AF_0905 is a UPF0292 family protein from Archaeoglobus fulgidus. The site considered here spans helices, loops and part of a strand, and mixes aromatic and small residues with lysines and glutamates.

Target sequence: MEDYKPFFEAIDELKEKSENGWVVVVEGKKDVRSLRAIGVSGEIVVFTGYASTADTLKDRKVIILTDSDAKGMEIEKGLVEALKTYGKIPDVEIKRKIFSNVRKEISKVEEISAFYEKISGIEL

The binder is an antibody Fv, which starts as: VH: EVQLVQSGAEVKKPGSSVKVSCKASGGTFSDYAISWVRQAPGQGLEWMGRIIPIFGDANYAQKFQGRVTITADESTSTAYMELSSLRSEDTAVYYCARESYYRDSGYYFDYWGQGTLVTVSS VL: NFMLTQPHSVSESPGKTVTISCTRSSGSIASNYVQWYQQRPGSAPTTVIYEDNQRPSGVPDRFSGSIDSSSNSASLTISGLKTEDEADYYCQSYDSSTYHWVFGGGTKLTVL

Numbering is sequential along each chain. Binder residues are marked HC (heavy chain) or LC (light chain), and all others belong to the target. Every structure and outcome here is a model's prediction, not a laboratory measurement.

## Trial 1: HC A33H, LC N32D

HC A33H and LC N32D modify the starting design, which cannot be placed reliably on the target, so the old contacts are unknown. The pair is predicted to improve binding greatly and becomes the running best. HC His33 packs against Tyr50 and hydrogen-bonds to it, while LC Asp32 forms a salt bridge with Lys71. Either or both may anchor the Fv.

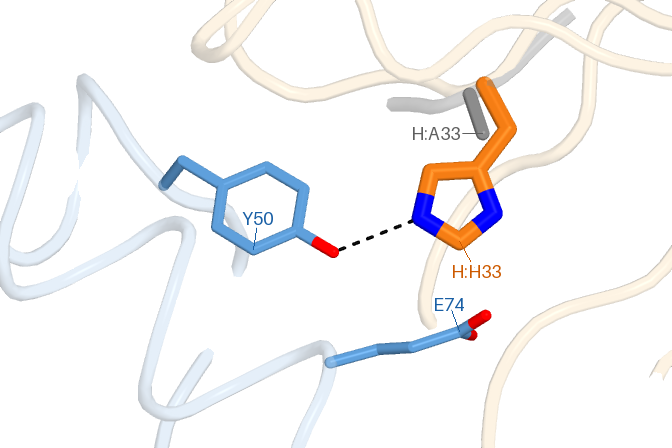
HC A33H beside Tyr50 and Glu74, with the old side chain gray, the new one orange and target residues blue. Throughout, dashed lines are the polar contacts of just the one model drawn; the discussion ignores those that don't recur across predictions.

## Trial 2: HC R103S, S105R

HC R103S removes a positive charge near Lys29, and HC S105R replaces a serine without steady contacts. Predicted binding is about the same, so neither is kept. HC Ser103 grazes Glu27 and Val46, and HC Arg105 finds no lasting partner.

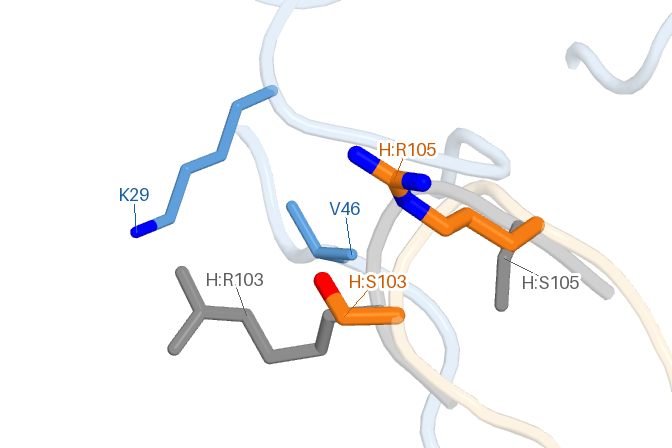
HC R103S and S105R with Lys29 and Val46.

## Trial 3: HC R103D, LC Q35K

HC R103D reverses the charge beside Lys29, while LC Q35K alters a residue lacking stable target contacts. This design comes out ahead in the prediction and is carried forward. HC Asp103 rests against Lys29 and hydrogen-bonds to its backbone; LC Lys35 remains unengaged. Relief of repulsion is a plausible cause, although the mutations are not separated.

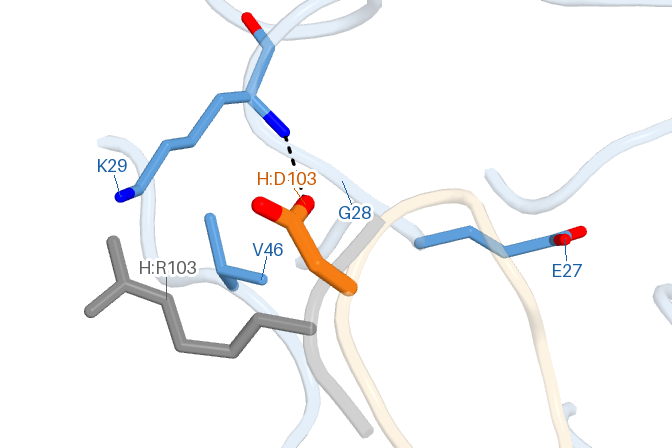
HC R103D with Glu27, Gly28, Lys29 and Val46.

## Trial 4: HC R50K

HC R50K exchanges the arginine paired with Glu74. The prediction hardly moves, and the running best stands. Lysine preserves the salt bridge, suggesting that either cation serves.

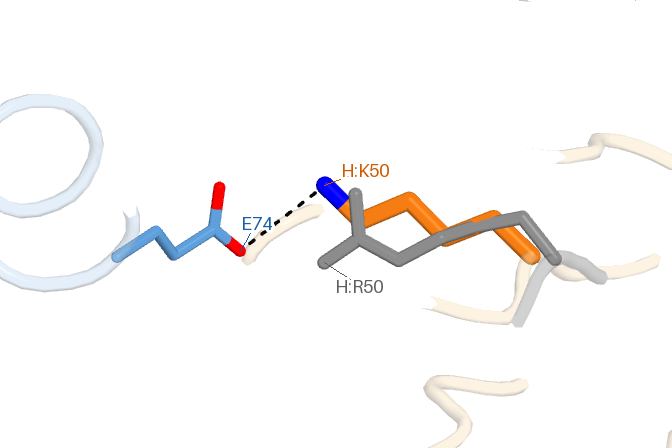
HC R50K with Glu74.

## Trial 5: HC F55Y

HC F55Y adds a hydroxyl to a ring lying against Lys77, Gly78 and Glu81. It comes out level in the prediction and is set aside. Tyrosine keeps the packing and adds a hydrogen bond to Glu74, which may merely replace one to water.

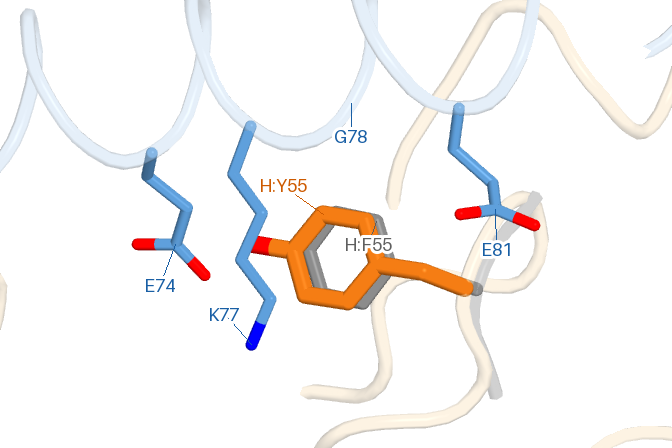
HC F55Y with Glu74, Lys77, Gly78 and Glu81.

## Trial 6: HC F55Y, D57E, D104G

HC F55Y returns with HC D57E, lengthening the acid paired with Lys77, and HC D104G, removing an acid that touches Gly28 and Lys30 but lies near target Asp31 and Glu110. Predicted binding is essentially unchanged, and none is retained. HC Glu57 keeps the salt bridge, while the backbone of HC Gly104 hydrogen-bonds to Glu27 and Lys71, perhaps offsetting the lost contacts.

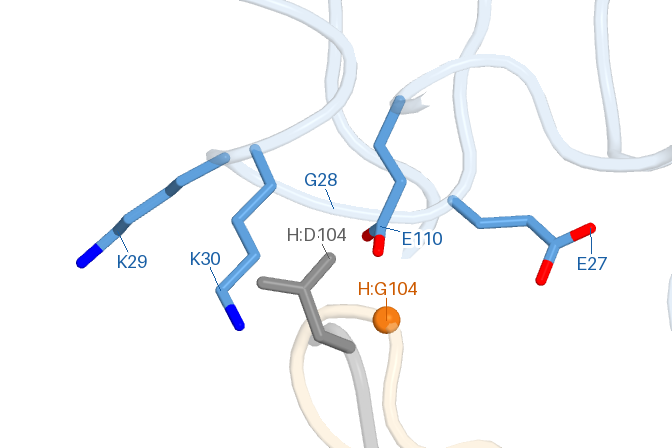
HC D104G with Glu27, Gly28, Lys29, Lys30 and Glu110.

## Trial 7: HC F55Y, S105R, Y107W

HC F55Y now accompanies HC S105R, at a serine brushing Lys71, and HC Y107W, at a tyrosine hydrogen-bonded to Tyr50. The prediction is roughly a tie, leaving the running best in place. HC Trp107 packs against Phe47 and Tyr50, but HC Arg105 approaches the similarly charged Lys30, so the effects may cancel.

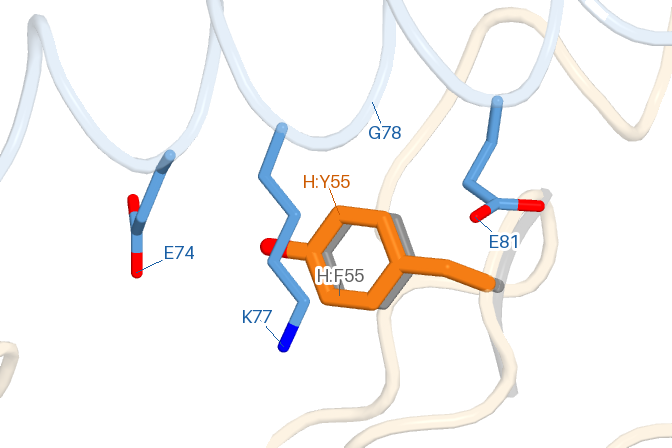
HC F55Y with Glu74, Lys77, Gly78 and Glu81.

## Trial 8: HC S105R, Y107W

HC S105R and Y107W replace the same neighbors of Lys71 and Tyr50, leaving HC Phe55 intact. The design is predicted to bind better and becomes the running best. HC Arg105 has no steady partner, while HC Trp107 again meets Phe47 and Tyr50. Its broad ring plausibly suits this aromatic patch, but it is never tested alone, and the contacts do not clearly explain the difference from trial 7.

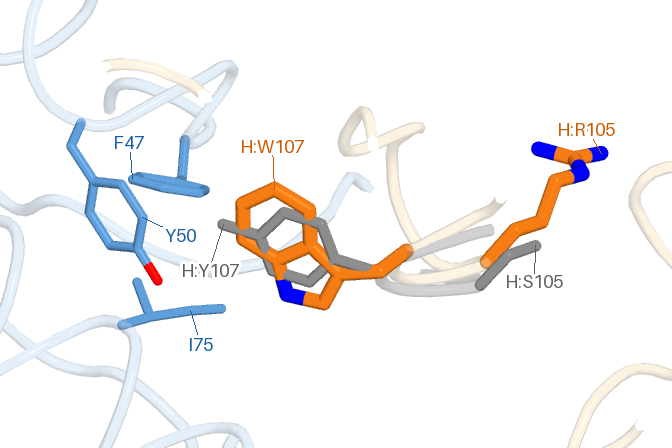
HC Y107W and S105R with Phe47, Tyr50 and Ile75.

## Trial 9: HC D31V, D104Q, LC Y99V

HC D31V replaces an aspartate hydrogen-bonded to the backbone of Tyr50, Ala51 and Ser52. HC D104Q alters another bonded to the backbone of Lys29 and Lys30, and LC Y99V removes a ring touching Ala70. Together they are predicted to impair binding severely and are dropped. No reliable pose remains. Valine's side chain cannot hydrogen-bond, making HC D31V a suspect, though all three may contribute.

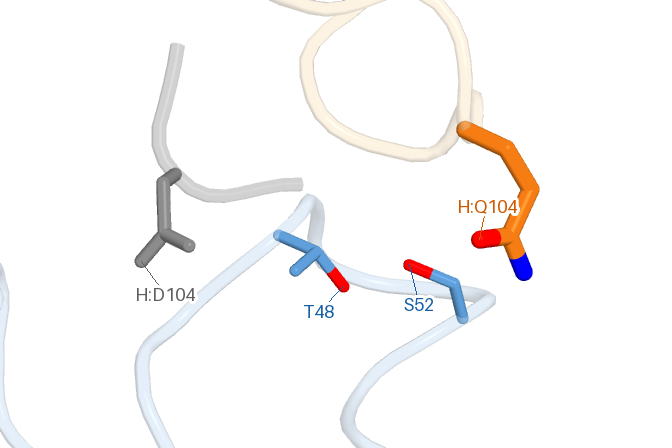
HC D104Q with Thr48 and Ser52, the old binder overlaid on the new pose.

## Trial 10: HC D57E

HC D57E alone extends the salt-bridge partner of Lys77. It makes little difference to predicted binding and is not adopted. The bridge persists, so the acid's length seems unimportant.

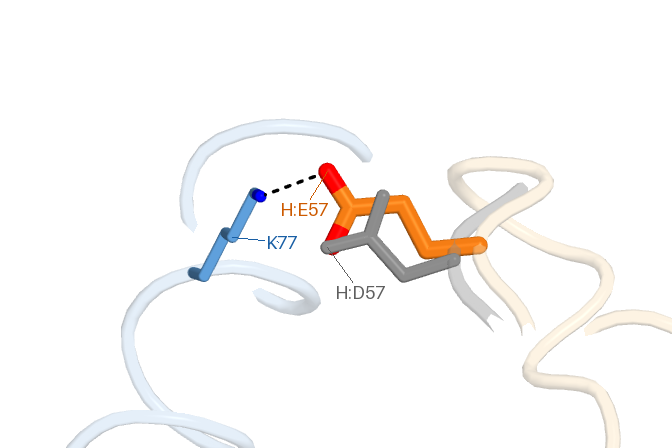
HC D57E with Lys77.

## Trial 11: HC G27Y

HC G27Y replaces a CDR-H1 glycine with no consistent target contact. It comes out far behind in the prediction and is discarded. The tyrosine finds no partner either, but the pose shifts, and HC His33 loses its hydrogen bond to Tyr50. Glycine may permit a loop shape that tyrosine disrupts.

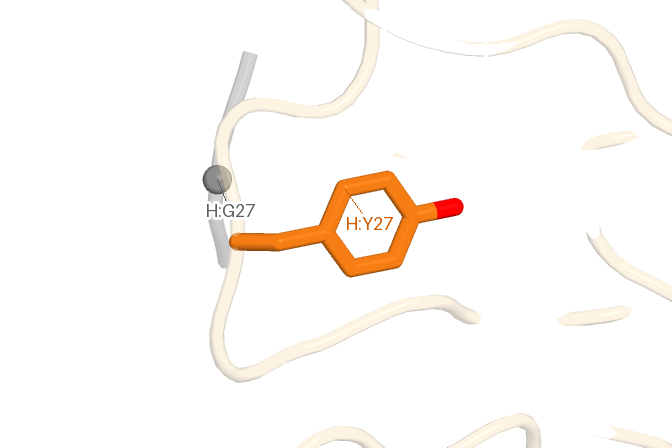
HC G27Y, with no target residue near enough to draw.

## Trial 12: HC G106D

HC G106D puts an acid in place of an unengaged CDR-H3 glycine. Predicted binding holds steady, as does the running best. HC Asp106 forms a salt bridge with Lys71, but HC Asp103 lets go of Lys29, possibly an even trade.

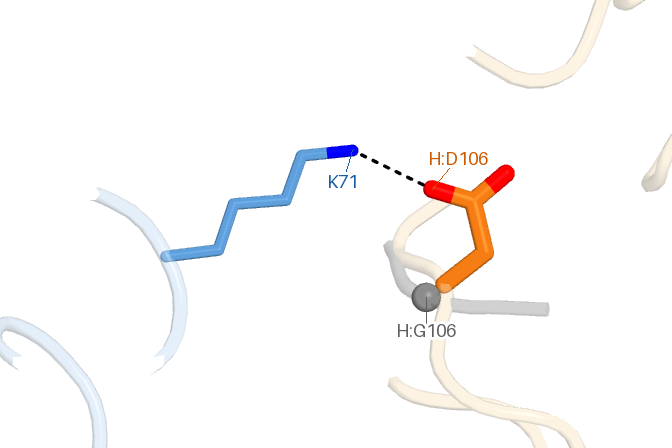
HC G106D with Lys71.

## Trial 13: HC F55Y, G106D, LC T98L

HC F55Y, at the ring against Lys77 and Gly78, joins HC G106D and LC T98L, both at positions without steady contacts. The combination comes out slightly ahead in the prediction and is kept. HC Tyr55 also reaches Glu81, HC Asp106 pairs with Lys71, and LC Leu98 stays unengaged. The small gain cannot be assigned to one mutation.

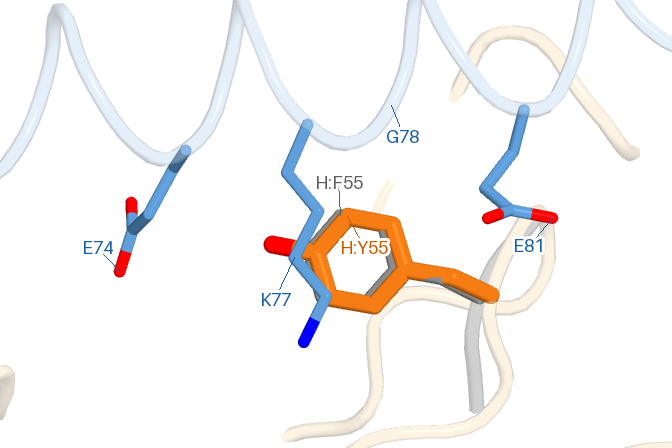
HC F55Y with Glu74, Lys77, Gly78 and Glu81.

## Trial 14: HC Y55D

HC Y55D swaps the ring covering Lys77, Gly78 and Glu81 for a short acid. The variant is predicted to bind about equally well and is not carried forward. Aspartate still touches Lys77 and Glu81, so a ring appears dispensable.

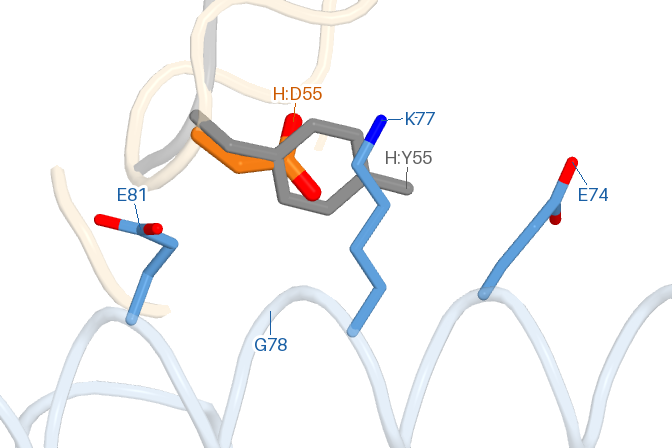
HC Y55D with Glu74, Lys77, Gly78 and Glu81.

## Trial 15: HC Y55N, LC S96M

HC Y55N replaces that same ring, and LC S96M enlarges a residue just reaching Ala70. The pair is predicted to improve binding, giving a new running best. HC Asn55 touches only Glu81, while LC Met96 lies against Ala70 and Lys71. Methionine's nonpolar surface may supply the gain, but no variant isolates it.

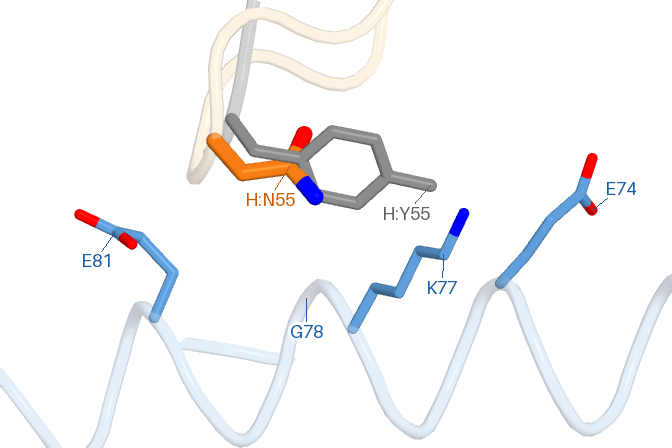
HC Y55N with Glu74, Lys77, Gly78 and Glu81.

## Trial 16: HC D31N, N55R

HC D31N neutralizes the aspartate holding the backbone of Tyr50 through Ser52, and HC N55R replaces the asparagine against Glu81. The design is predicted to bind far worse and is rejected. HC Asn31 keeps the hydrogen bonds, though a neutral amide probably makes weaker ones. HC Arg55 brings positive charge near Lys77, and HC Asp106 loses its bridge to Lys71. Either mutation could be responsible.

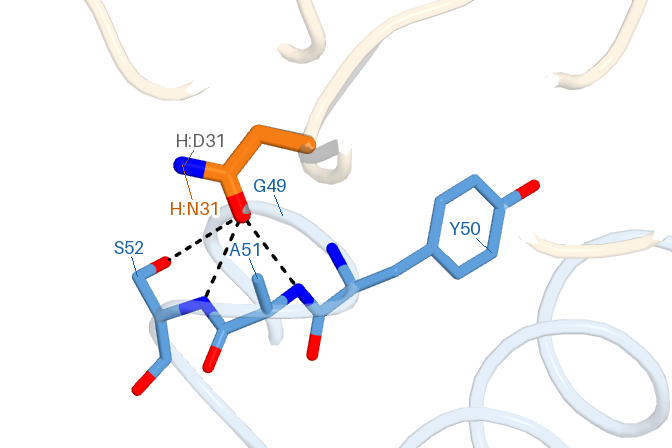
HC D31N with Gly49, Tyr50, Ala51 and Ser52.

## The resulting design

The best design overall comes from trial 15 and is predicted to bind far better than the start, with a confidently modelled interface. It carries HC A33H, F55N, R103D, S105R, G106D and Y107W, with LC N32D, Q35K, S96M and T98L.

Final sequence: VH: EVQLVQSGAEVKKPGSSVKVSCKASGGTFSDYHISWVRQAPGQGLEWMGRIIPINGDANYAQKFQGRVTITADESTSTAYMELSSLRSEDTAVYYCARESYYDDRDWYFDYWGQGTLVTVSS VL: NFMLTQPHSVSESPGKTVTISCTRSSGSIASDYVKWYQQRPGSAPTTVIYEDNQRPSGVPDRFSGSIDSSSNSASLTISGLKTEDEADYYCQSYDMSLYHWVFGGGTKLTVL

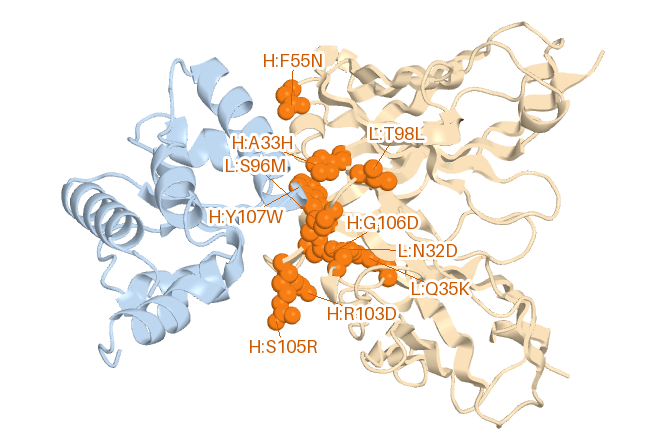
The final complex, with the target pale blue, the binder pale orange and side chains differing from the start as orange spheres.

The predictions favor a binder that surrounds Tyr50, with HC Asp31 accepting backbone hydrogen bonds, HC His33 both packing and hydrogen-bonding, and the large ring of HC Trp107 extending to Phe47. HC Ile52, HC Ile54 and HC Tyr101 add packing, but are never varied. Complementary charges flank this center: LC Asp32 and HC Asp106 face Lys71, and either arginine or lysine at HC 50 meets Glu74. The favored designs also carry aspartate at HC 103 and, finally, methionine at LC 96, each introduced alongside another mutation.

HC 55 tolerates aromatic or short polar side chains, and an added hydrogen bond or salt bridge does not by itself ensure better predicted binding. The predictions argue against a bulky replacement for HC Gly27 and, less certainly because other mutations accompany them, against losing the charge of HC Asp31 or placing arginine beside Lys29 or Lys77.